Q: The target is an RCK N-terminal domain-containing protein from a Blastocatellia bacterium, with this sequence: MFRRVRHKPKLEDRLKCAWCGDDIADDVELFGIGAKARPDIDLAGQEGTLIDIFLARKDRNVQALVVTRDSPAKREGRDLLFVACGESCAEALRQAVGKEIELA

The starting antibody Fv, with its heavy (HC) and light (LC) chains each numbered sequentially, is: VH: QVQLVESGGGVVQPGGSLRLSCAASGFTFSSYDMHWVRQVPGKGLEWVAIIGYLNAYLYYADSVQGRFTISRDNSKKTLFLRMNSLRAEDTAVYYCAKALINSGAFDYWGQGTLVTVSS VL: DIQMTQSPSTLSASVGDRVTITCRASQGISNDLAWYQQKPGKAPKLLIYKASSLQSGVPSRFSGSGSGTEFTLTITSLQPEDFATYYCQQYDELFTFGQGTKVEIK

Predicted starting complex, target first:
């Protein structure tokens, strides 16, 4: 009759700091900046993947993770998660993203 | 030193429930994908579930989808697996595993906890 | 699901031998492949990730090669502690293990 379509994430996209672009080293504490997608943005089929978000005020792309529908981050109201490698990058990212996207 | 210690295994009837725990230490727990992997005694390995870094995502093997729930408490550095509607084929040693930050390979494993589902 | 097929299923070897284990994926997985060693009653131990990267603390006699669908684990000059079961695992789409290869003494 009906079957759920299986979603199989691709994990080949490796984690980089969304601000400085450096590869995240092992043993580094990750800093997450949560955000809500605007209602007109369709994230279907992109759950669990990294996508580019264009920040017009900074004229640059920053990478965000699309959280999955059943995750604790989603339940806390986060559609997107920007990941930084340290407090300095996290604060810069929070400031830049927060000017264009609702933080969560 | 990275350490993962599973607990909560035991004998349970078919249709029963059980919750496994995995105590983690020696690394920044919230920053890593955590997994459950199982092994029927004398047989091969089967991936069960993942919960992502910063609580960002969940995925399950088809064989357990809808019956098992993976969760984590980052403040207590503990990973959980709640198993409902248990079947004989769920009998296995259950391992807690940590992934490398830039790959899906599992660099540290616990020693496992045995779950036996039998009448 | 991506199926992982190992060969041989069992391999008999002597100390000092060169041992080769093959893993084949049912579709291309680029280099998203790991190799594990497991001894009876113990958890698996990571040897190789990204097809060819040696995990810290693993002896240099272990090496991995391949990409796409065909992968090889090689042990040069087999040692007594290398008698174990070896598993490959893909992580391109979710996670799948091969069925294992038992390396036995003789």
């Amino acid at each position: 009759m009906f079957r759920r379509v299986r979603h199989k994430p691709k994990l080949e996209d490796r984690l980089k700091c969304a601000w400085c672009g450096d590869d995240i080293a092992d043993d580094v504490e990750l800093f997450g900046i949560g955000a809500k997608a605007r209602p007109d943005i369709d994230l279907a089929g992109q759950e669990g993947t990294l996508i580019d978000i264009f920040l017009a005020r900074k004229d640059r792309n920053v990478q965000a993770l699309v959280v999955t529908r059943d995750s604790p981050a989603k339940r806390e109201g986060r559609d997107l998660l920007f990941v930084a490698c340290g407090e300095s990058c996290a604060e810069a990212l929070r400031q830049a993203v927060g000017k264009e996207i609702e933080l969560a | 030193q990275v350490q993962l210690v599973e607990s909560g295994g035991g004998v349970v009837q078919p249709g029963g429930s059980l919750r496994l725990s995995c105590a983690a230490s020696g690394f920044t727990f919230s920053s890593y994908d955590m997994h459950w992997v199982r092994q029927v005694p004398g047989k091969g390995l089967e991936w069960v579930a993942i919960i992502g870094y910063l609580n960002a995502y969940l995925y399950y093997a088809d064989s357990v989808q809808g019956r098992f729930t993976i969760s984590r408490d980052n403040s207590k550095k503990t990973l959980f697996l709640r198993m409902n509607s248990l079947r004989a084929e769920d009998t296995a040693v259950y391992y807690c595993a940590k992934a490398l930050i830039n790959s899906g390979a599992f660099d540290y494993w616990g020693q496992g906890t045995l779950v036996t589902v039998s009448s | 699901d991506i199926q992982m097929t190992q060969s041989p299923s069992t391999l008999s070897a002597s100390v000092g031998d060169r041992v080769t284990i093959t893993c084949r994926a049912s579709q291309g997985i680029s280099n998203d492949l790991a190799w594990y060693q497991q001894k009876p009653g113990k958890a698996p131990k990571l040897l190789i990730y990204k097809a060819s990267s040696l995990q810290s603390g693993v002896p240099s006699r272990f090496s991995g090669s391949g990409s796409g669908t065909e992968f090889t684990l090689t042990i040069t000059s087999l040692q007594p502690e290398d008698f174990a079961t070896y598993y490959c695992q893909q992580y391109d789409e979710l996670f799948t293990f091969g069925q294992g290869t038992k390396v036995e003494i003789k």

A: All structures and outcomes here are a model's predictions, not laboratory measurements.

Q: LC D32 has no stable contact with the target. What does LC D32S do?

A: It is predicted to be tolerated, with no real change. Serine makes no lasting contact either, so the starting sequence remains the working design.

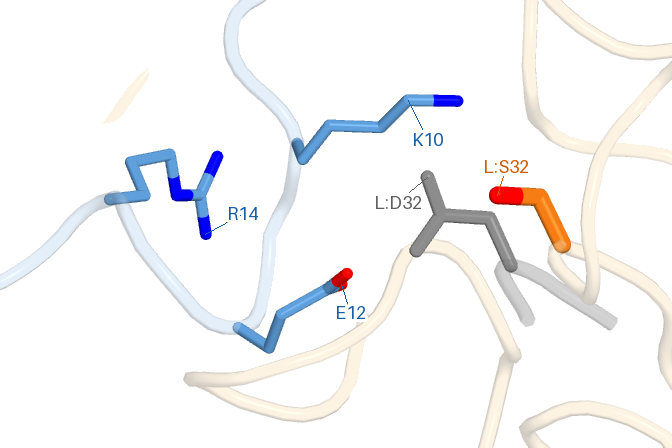
LC D32S near target K10, E12 and R14, with the old side chain gray, the new one orange and target residues blue. Only one of the repeated predictions is pictured each time, with dashes for its possible hydrogen bonds; only those that persist from model to model count as bonds in the text.

Q: HC Y53 rests against target L15, L30 and L65. How does HC Y53R fare?

A: This substitution is expected to reduce affinity. The pose shifts, and arginine meets target L11 and L30 but leaves L15 and L65. A charged group probably suits this leucine patch less well than an aromatic ring.

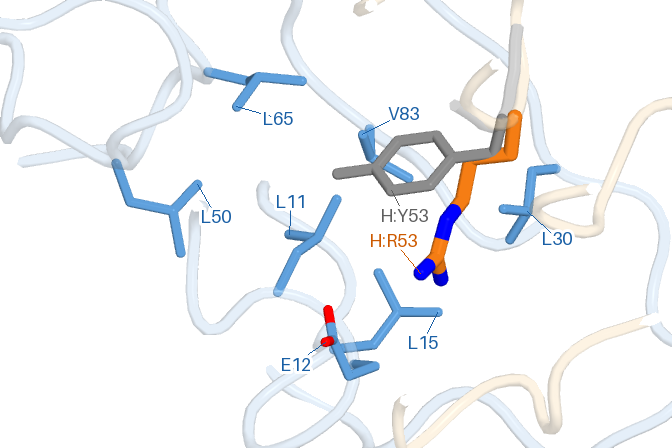
HC Y53R with target L11, L15, L30 and L65.

Q: HC Y57 lies against target L65 and T68, sharing L65 with HC Y53. What about HC Y53R + Y57R?

A: The pair is predicted to be severely damaging, and the antibody can no longer be placed with confidence. Putting charges on a largely nonpolar surface is a plausible cause, though this variant does not test HC Y57R alone.

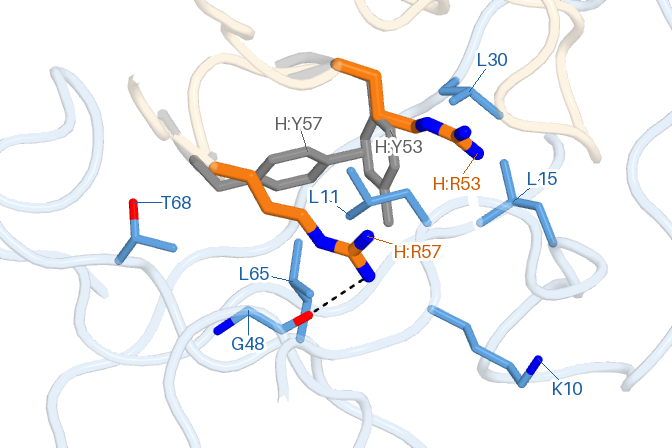
HC Y53R + Y57R with target L15, L30, L65 and T68.

Q: HC Y53F + LC E93D alters that leucine-facing tyrosine and a glutamate with no regular target contact. What follows?

A: Expected affinity is about the same, and neither substitution is kept. Phenylalanine holds target L15, L30 and L65 and adds V83, while the aspartate grazes V5. The ring seems to matter more than the hydroxyl.

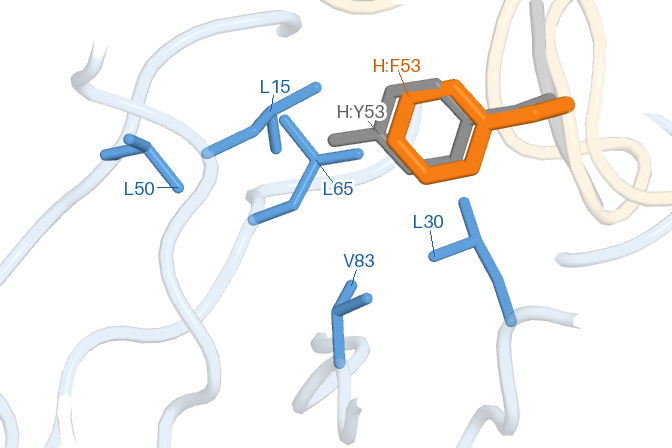
HC Y53F with target L15, L30, L65 and V83.

Q: HC L58 sits against target D70 and S71, and its backbone hydrogen-bonds to T68. What happens with HC L58P?

A: A large drop in affinity is expected, and no reliable binding arrangement emerges. Proline lacks an amide hydrogen and restricts the backbone, which probably disrupts the pairing with target T68.

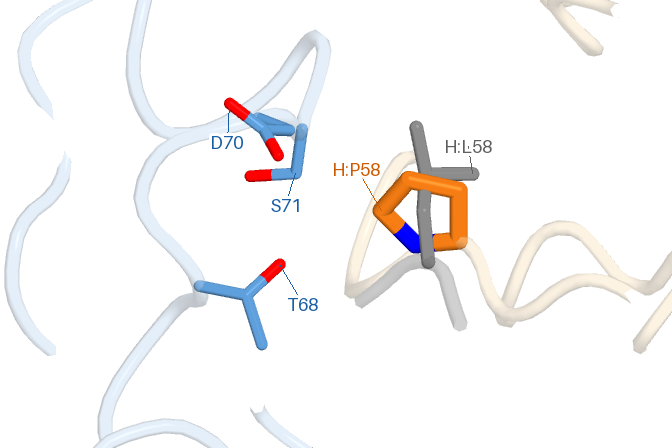
HC L58P with target T68, D70 and S71.

Q: And HC Y57Q, replacing the ring that covers target L65 and T68?

A: Glutamine is predicted to be highly damaging, leaving the pose uncertain. Together with the arginine pair, this suggests that a flexible polar side chain cannot stand in for the tyrosine's broad face.

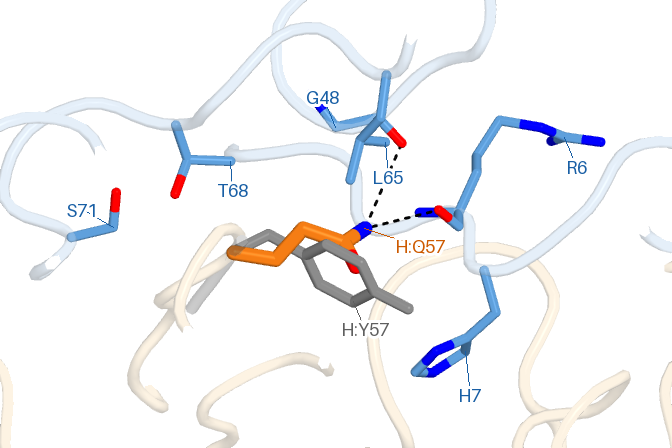
HC Y57Q with target L65, T68 and S71.

Q: HC T28 touches target E29, and HC L58 lies along T68, D70 and S71. What does HC T28Y + L58I give?

A: This variant is expected to enhance affinity and becomes the working design. Tyrosine spreads across target D27, V28 and E29, while isoleucine preserves the leucine's contacts, including the backbone bond. The ring's wider coverage may help, but neither substitution is tested alone.

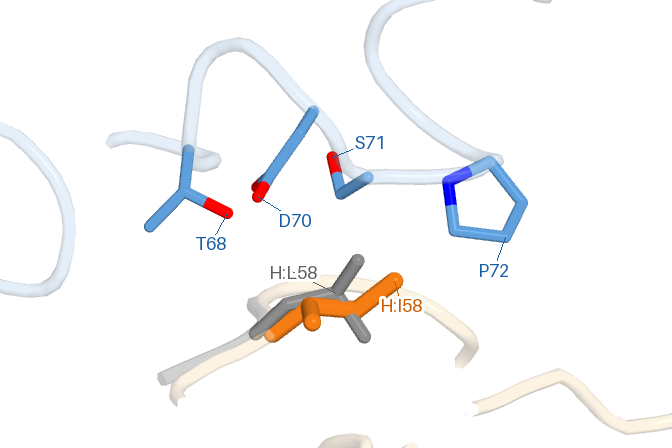
HC L58I with target T68, D70, S71 and P72.

Q: HC Y59 leans on target H7 and T68. How does HC Y59L compare?

A: It is predicted to be damaging. Leucine keeps target H7 but loses T68, presumably because it lacks the ring's reach.

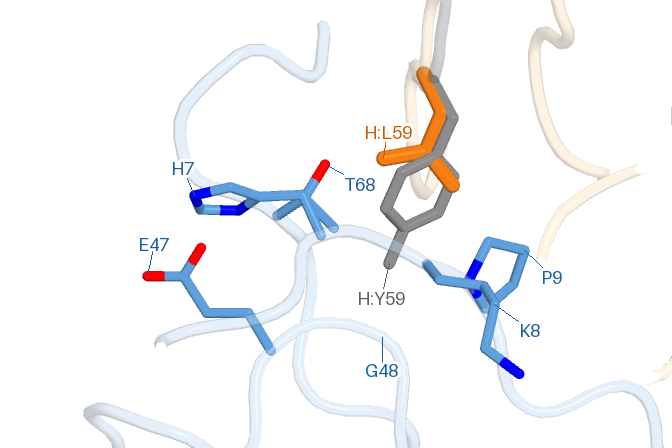
HC Y59L with target H7 and T68.

Q: LC N31 makes no persistent contact. What comes of LC N31L?

A: The substitution is predicted to be tolerated, without benefit, and is not retained. Leucine only brushes target L11. Contacts appear between HC Y59 and target V5 and between LC F95 and target H7, to little apparent effect.

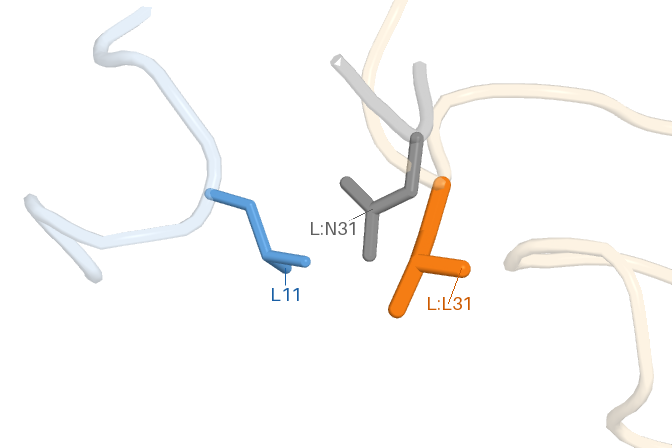
LC N31L with target L11.

Q: HC Y32 hydrogen-bonds to the backbone of target D27. What is the effect of HC Y32H?

A: Histidine is predicted to be advantageous and joins the working design. It only skims target D26, and HC I101 loses its contact with target L30, so the contacts do not explain the gain.

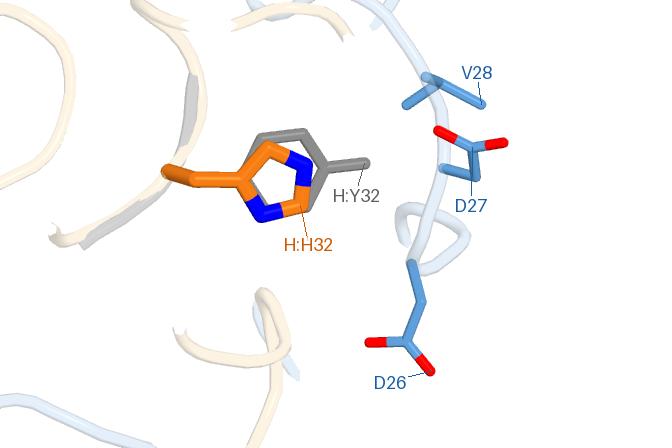
HC Y32H with target D26, D27 and V28.

Q: LC F95 now rests against target H7. What about LC F95Y?

A: Little change in affinity is expected, so phenylalanine stays. Tyrosine has no consistent target contact, and a salt bridge from LC D92 to target R6 disappears. Both interactions seem dispensable.

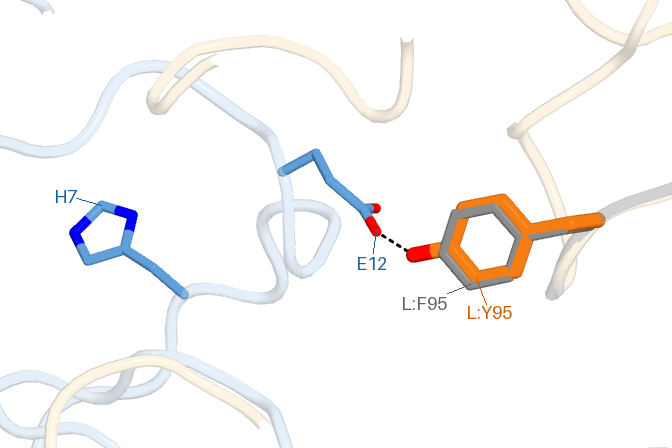
LC F95Y with target H7 and E12.

Q: HC N102 hydrogen-bonds to the backbones of target L15 and I24, and its own backbone bonds to D26. How does HC N102F do?

A: It is predicted to be tolerated, with no advantage, and asparagine stays. Phenylalanine gives up those bonds and lies against target D26, while LC D32 gains a salt bridge to target K10. The gains may offset the losses.

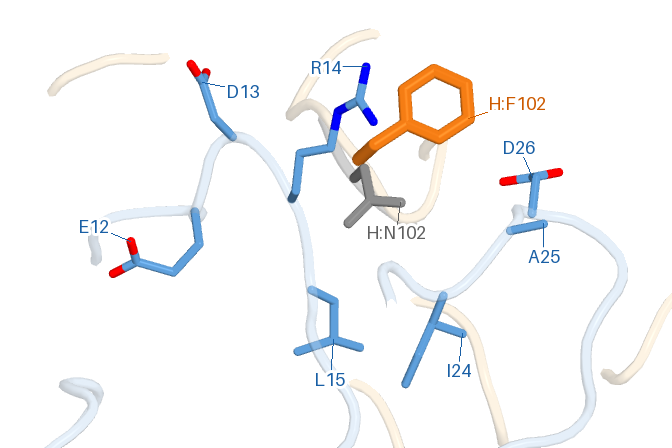
HC N102F with target L15, I24 and D26.

Q: HC I101 touches target L15 and D26, with backbone hydrogen bonds to K8 and D26. What does HC I101R do?

A: Arginine is expected to enhance affinity and is carried forward. The pose shifts, and the residue runs along target L15, I24, A25, D26 and L30, keeping the backbone bond to D26 and adding hydrogen bonds to the backbones of A25 and V28. It probably fits because its long stem covers nonpolar surface while its positive tip reaches carbonyls in an acidic loop.

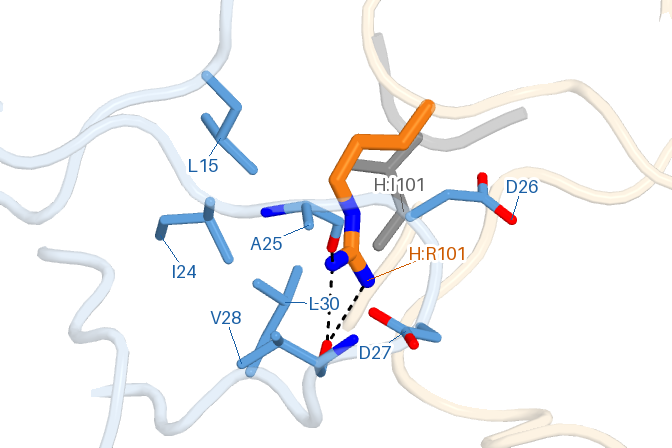
HC I101R with target L15, I24, A25, D26, V28 and L30.

Q: HC S31T + R101M replaces that arginine and a serine that touches target L30 and hydrogen-bonds to its backbone. What is the result?

A: Together they are predicted to be damaging. Threonine reproduces the serine's contacts, and methionine retains most of the packing but cannot donate the bonds to target A25 and V28. Their loss is the likely cause, though a cost from threonine cannot be excluded.

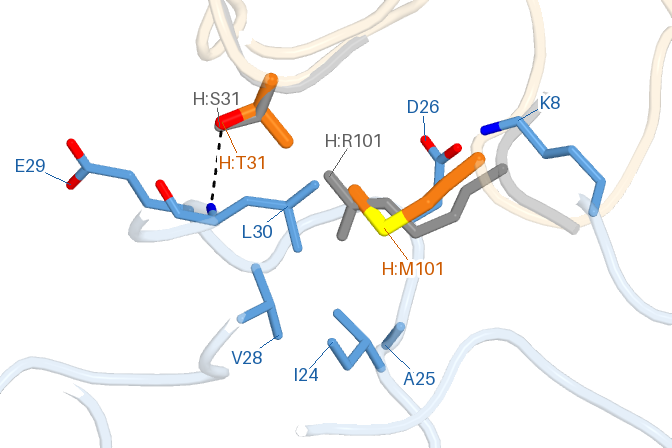
HC S31T + R101M with target A25, D26, V28 and L30.

Q: In the working design, HC Y53 contacts target L30 and L65. What about HC Y53N?

A: Reduced affinity is expected. Asparagine reaches only target L30. Since arginine also loses L65 whereas phenylalanine keeps it, an aromatic ring spanning these leucines appears to be what counts.

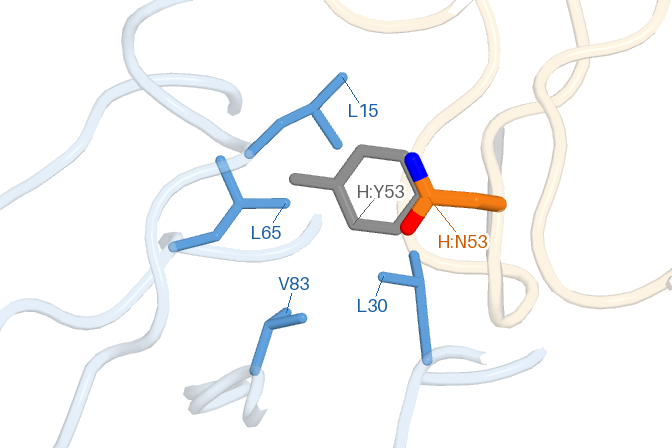
HC Y53N with target L15, L30, L65 and V83.

Q: HC I58 sits against target D70, S71 and P72, with its backbone bonded to T68. How does HC I58F fare?

A: It is predicted to be strongly damaging. Phenylalanine touches the same loop, but its backbone bond to target T68 is missing and HC I51 loses target P72. New links from HC A56 to target T68 and HC D62 to target R4 do not compensate. The bulky ring probably disturbs a backbone fit that leucine and isoleucine allow.

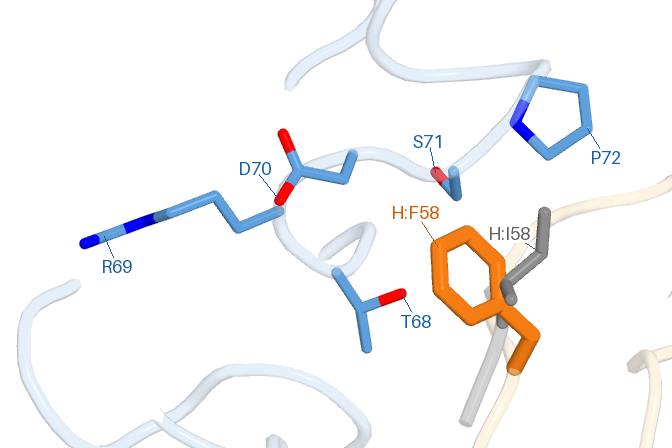
HC I58F with target T68, D70, S71 and P72.

Q: HC H32 now touches target D26 and hydrogen-bonds to its backbone, while HC I51 meets target P72. What does HC H32Y + I51L do?

A: The combination is predicted to be tolerated, about level with the working design, and is not adopted. Both residues keep those contacts. Elsewhere, a salt bridge from HC K98 to target D26 is lost and one from HC D33 to target K8 appears. Histidine's earlier advantage may therefore depend on its surroundings.

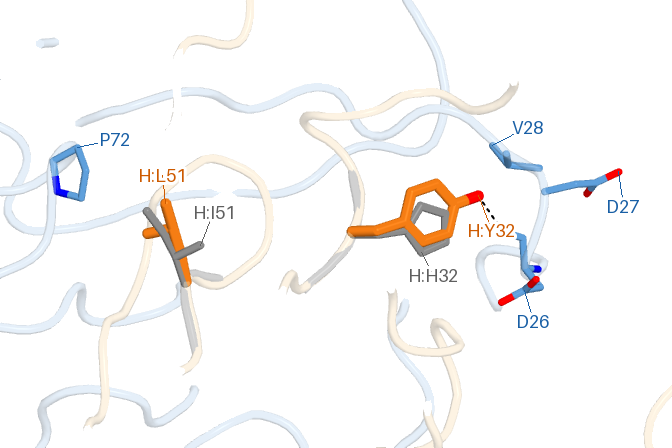
HC H32Y + I51L with target D26, D27, V28 and P72.

Q: HC N55 lies against target P72 and pairs backbones with A73, while LC D32 has no stable contact. What about HC N55M + LC D32E?

A: This variant is expected to reduce affinity. Methionine keeps the asparagine's contacts, and glutamate just reaches target K10. HC I51 loses target P72 and HC L100 loses target D26, but the cost cannot be assigned to either substitution.

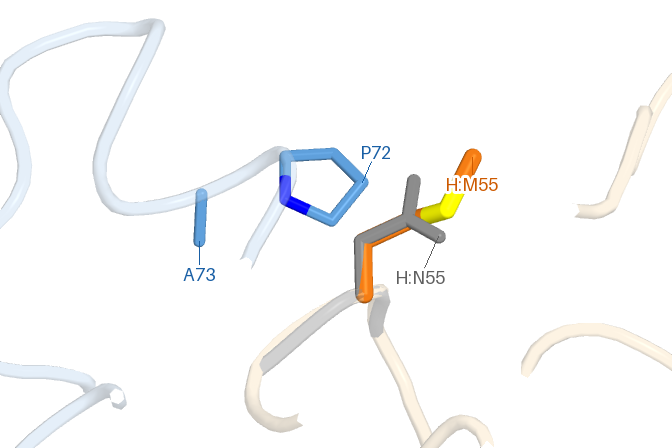
HC N55M with target P72 and A73.

Q: Which design is best overall?

A: The one carrying HC T28Y + Y32H + L58I + I101R, which has a confidently modelled interface and is expected to greatly enhance affinity over the start.

Its sequence is: VH: QVQLVESGGGVVQPGGSLRLSCAASGFYFSSHDMHWVRQVPGKGLEWVAIIGYLNAYIYYADSVQGRFTISRDNSKKTLFLRMNSLRAEDTAVYYCAKALRNSGAFDYWGQGTLVTVSS VL: DIQMTQSPSTLSASVGDRVTITCRASQGISNDLAWYQQKPGKAPKLLIYKASSLQSGVPSRFSGSGSGTEFTLTITSLQPEDFATYYCQQYDELFTFGQGTKVEIK

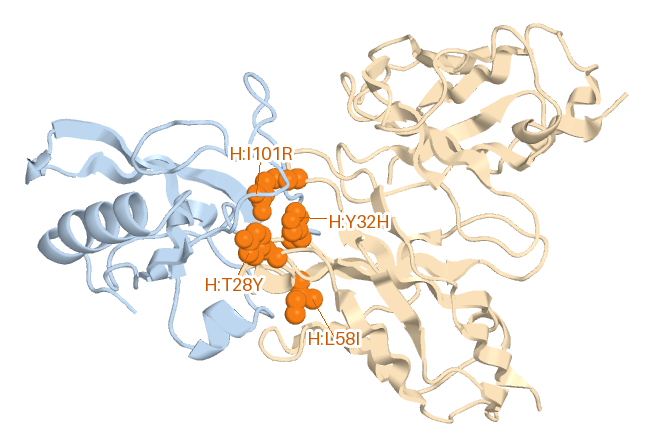
The final complex, with the target pale blue, the binder pale orange and side chains that differ from the start as orange spheres.

Q: What does this target want from a binder?

A: The predictions favor an interface carried by the heavy chain. Aromatic rings at HC 53 and 57 cover the nonpolar surface around target L30 and L65, and tyrosine at HC 59 spans target H7 and T68. The backbone of HC 55, 56 and 58 hydrogen-bonds to target T68, S71 and A73, with leucine or isoleucine suiting HC 58.

At the acidic loop from target D26 to E29, the predictions favor arginine at HC 101, which combines packing with hydrogen bonds to the target backbone. Tyrosine at HC 28 and histidine at HC 32 also face this loop, though the evidence for each is less clear. HC 102 and the light-chain positions tried offer no predicted gain.

The substitutions to avoid, on these predictions, are charged or polar nonaromatic residues at HC 53 and 57, proline or a bulky ring at HC 58, leucine at HC 59, and probably any side chain at HC 101 that cannot donate hydrogen bonds.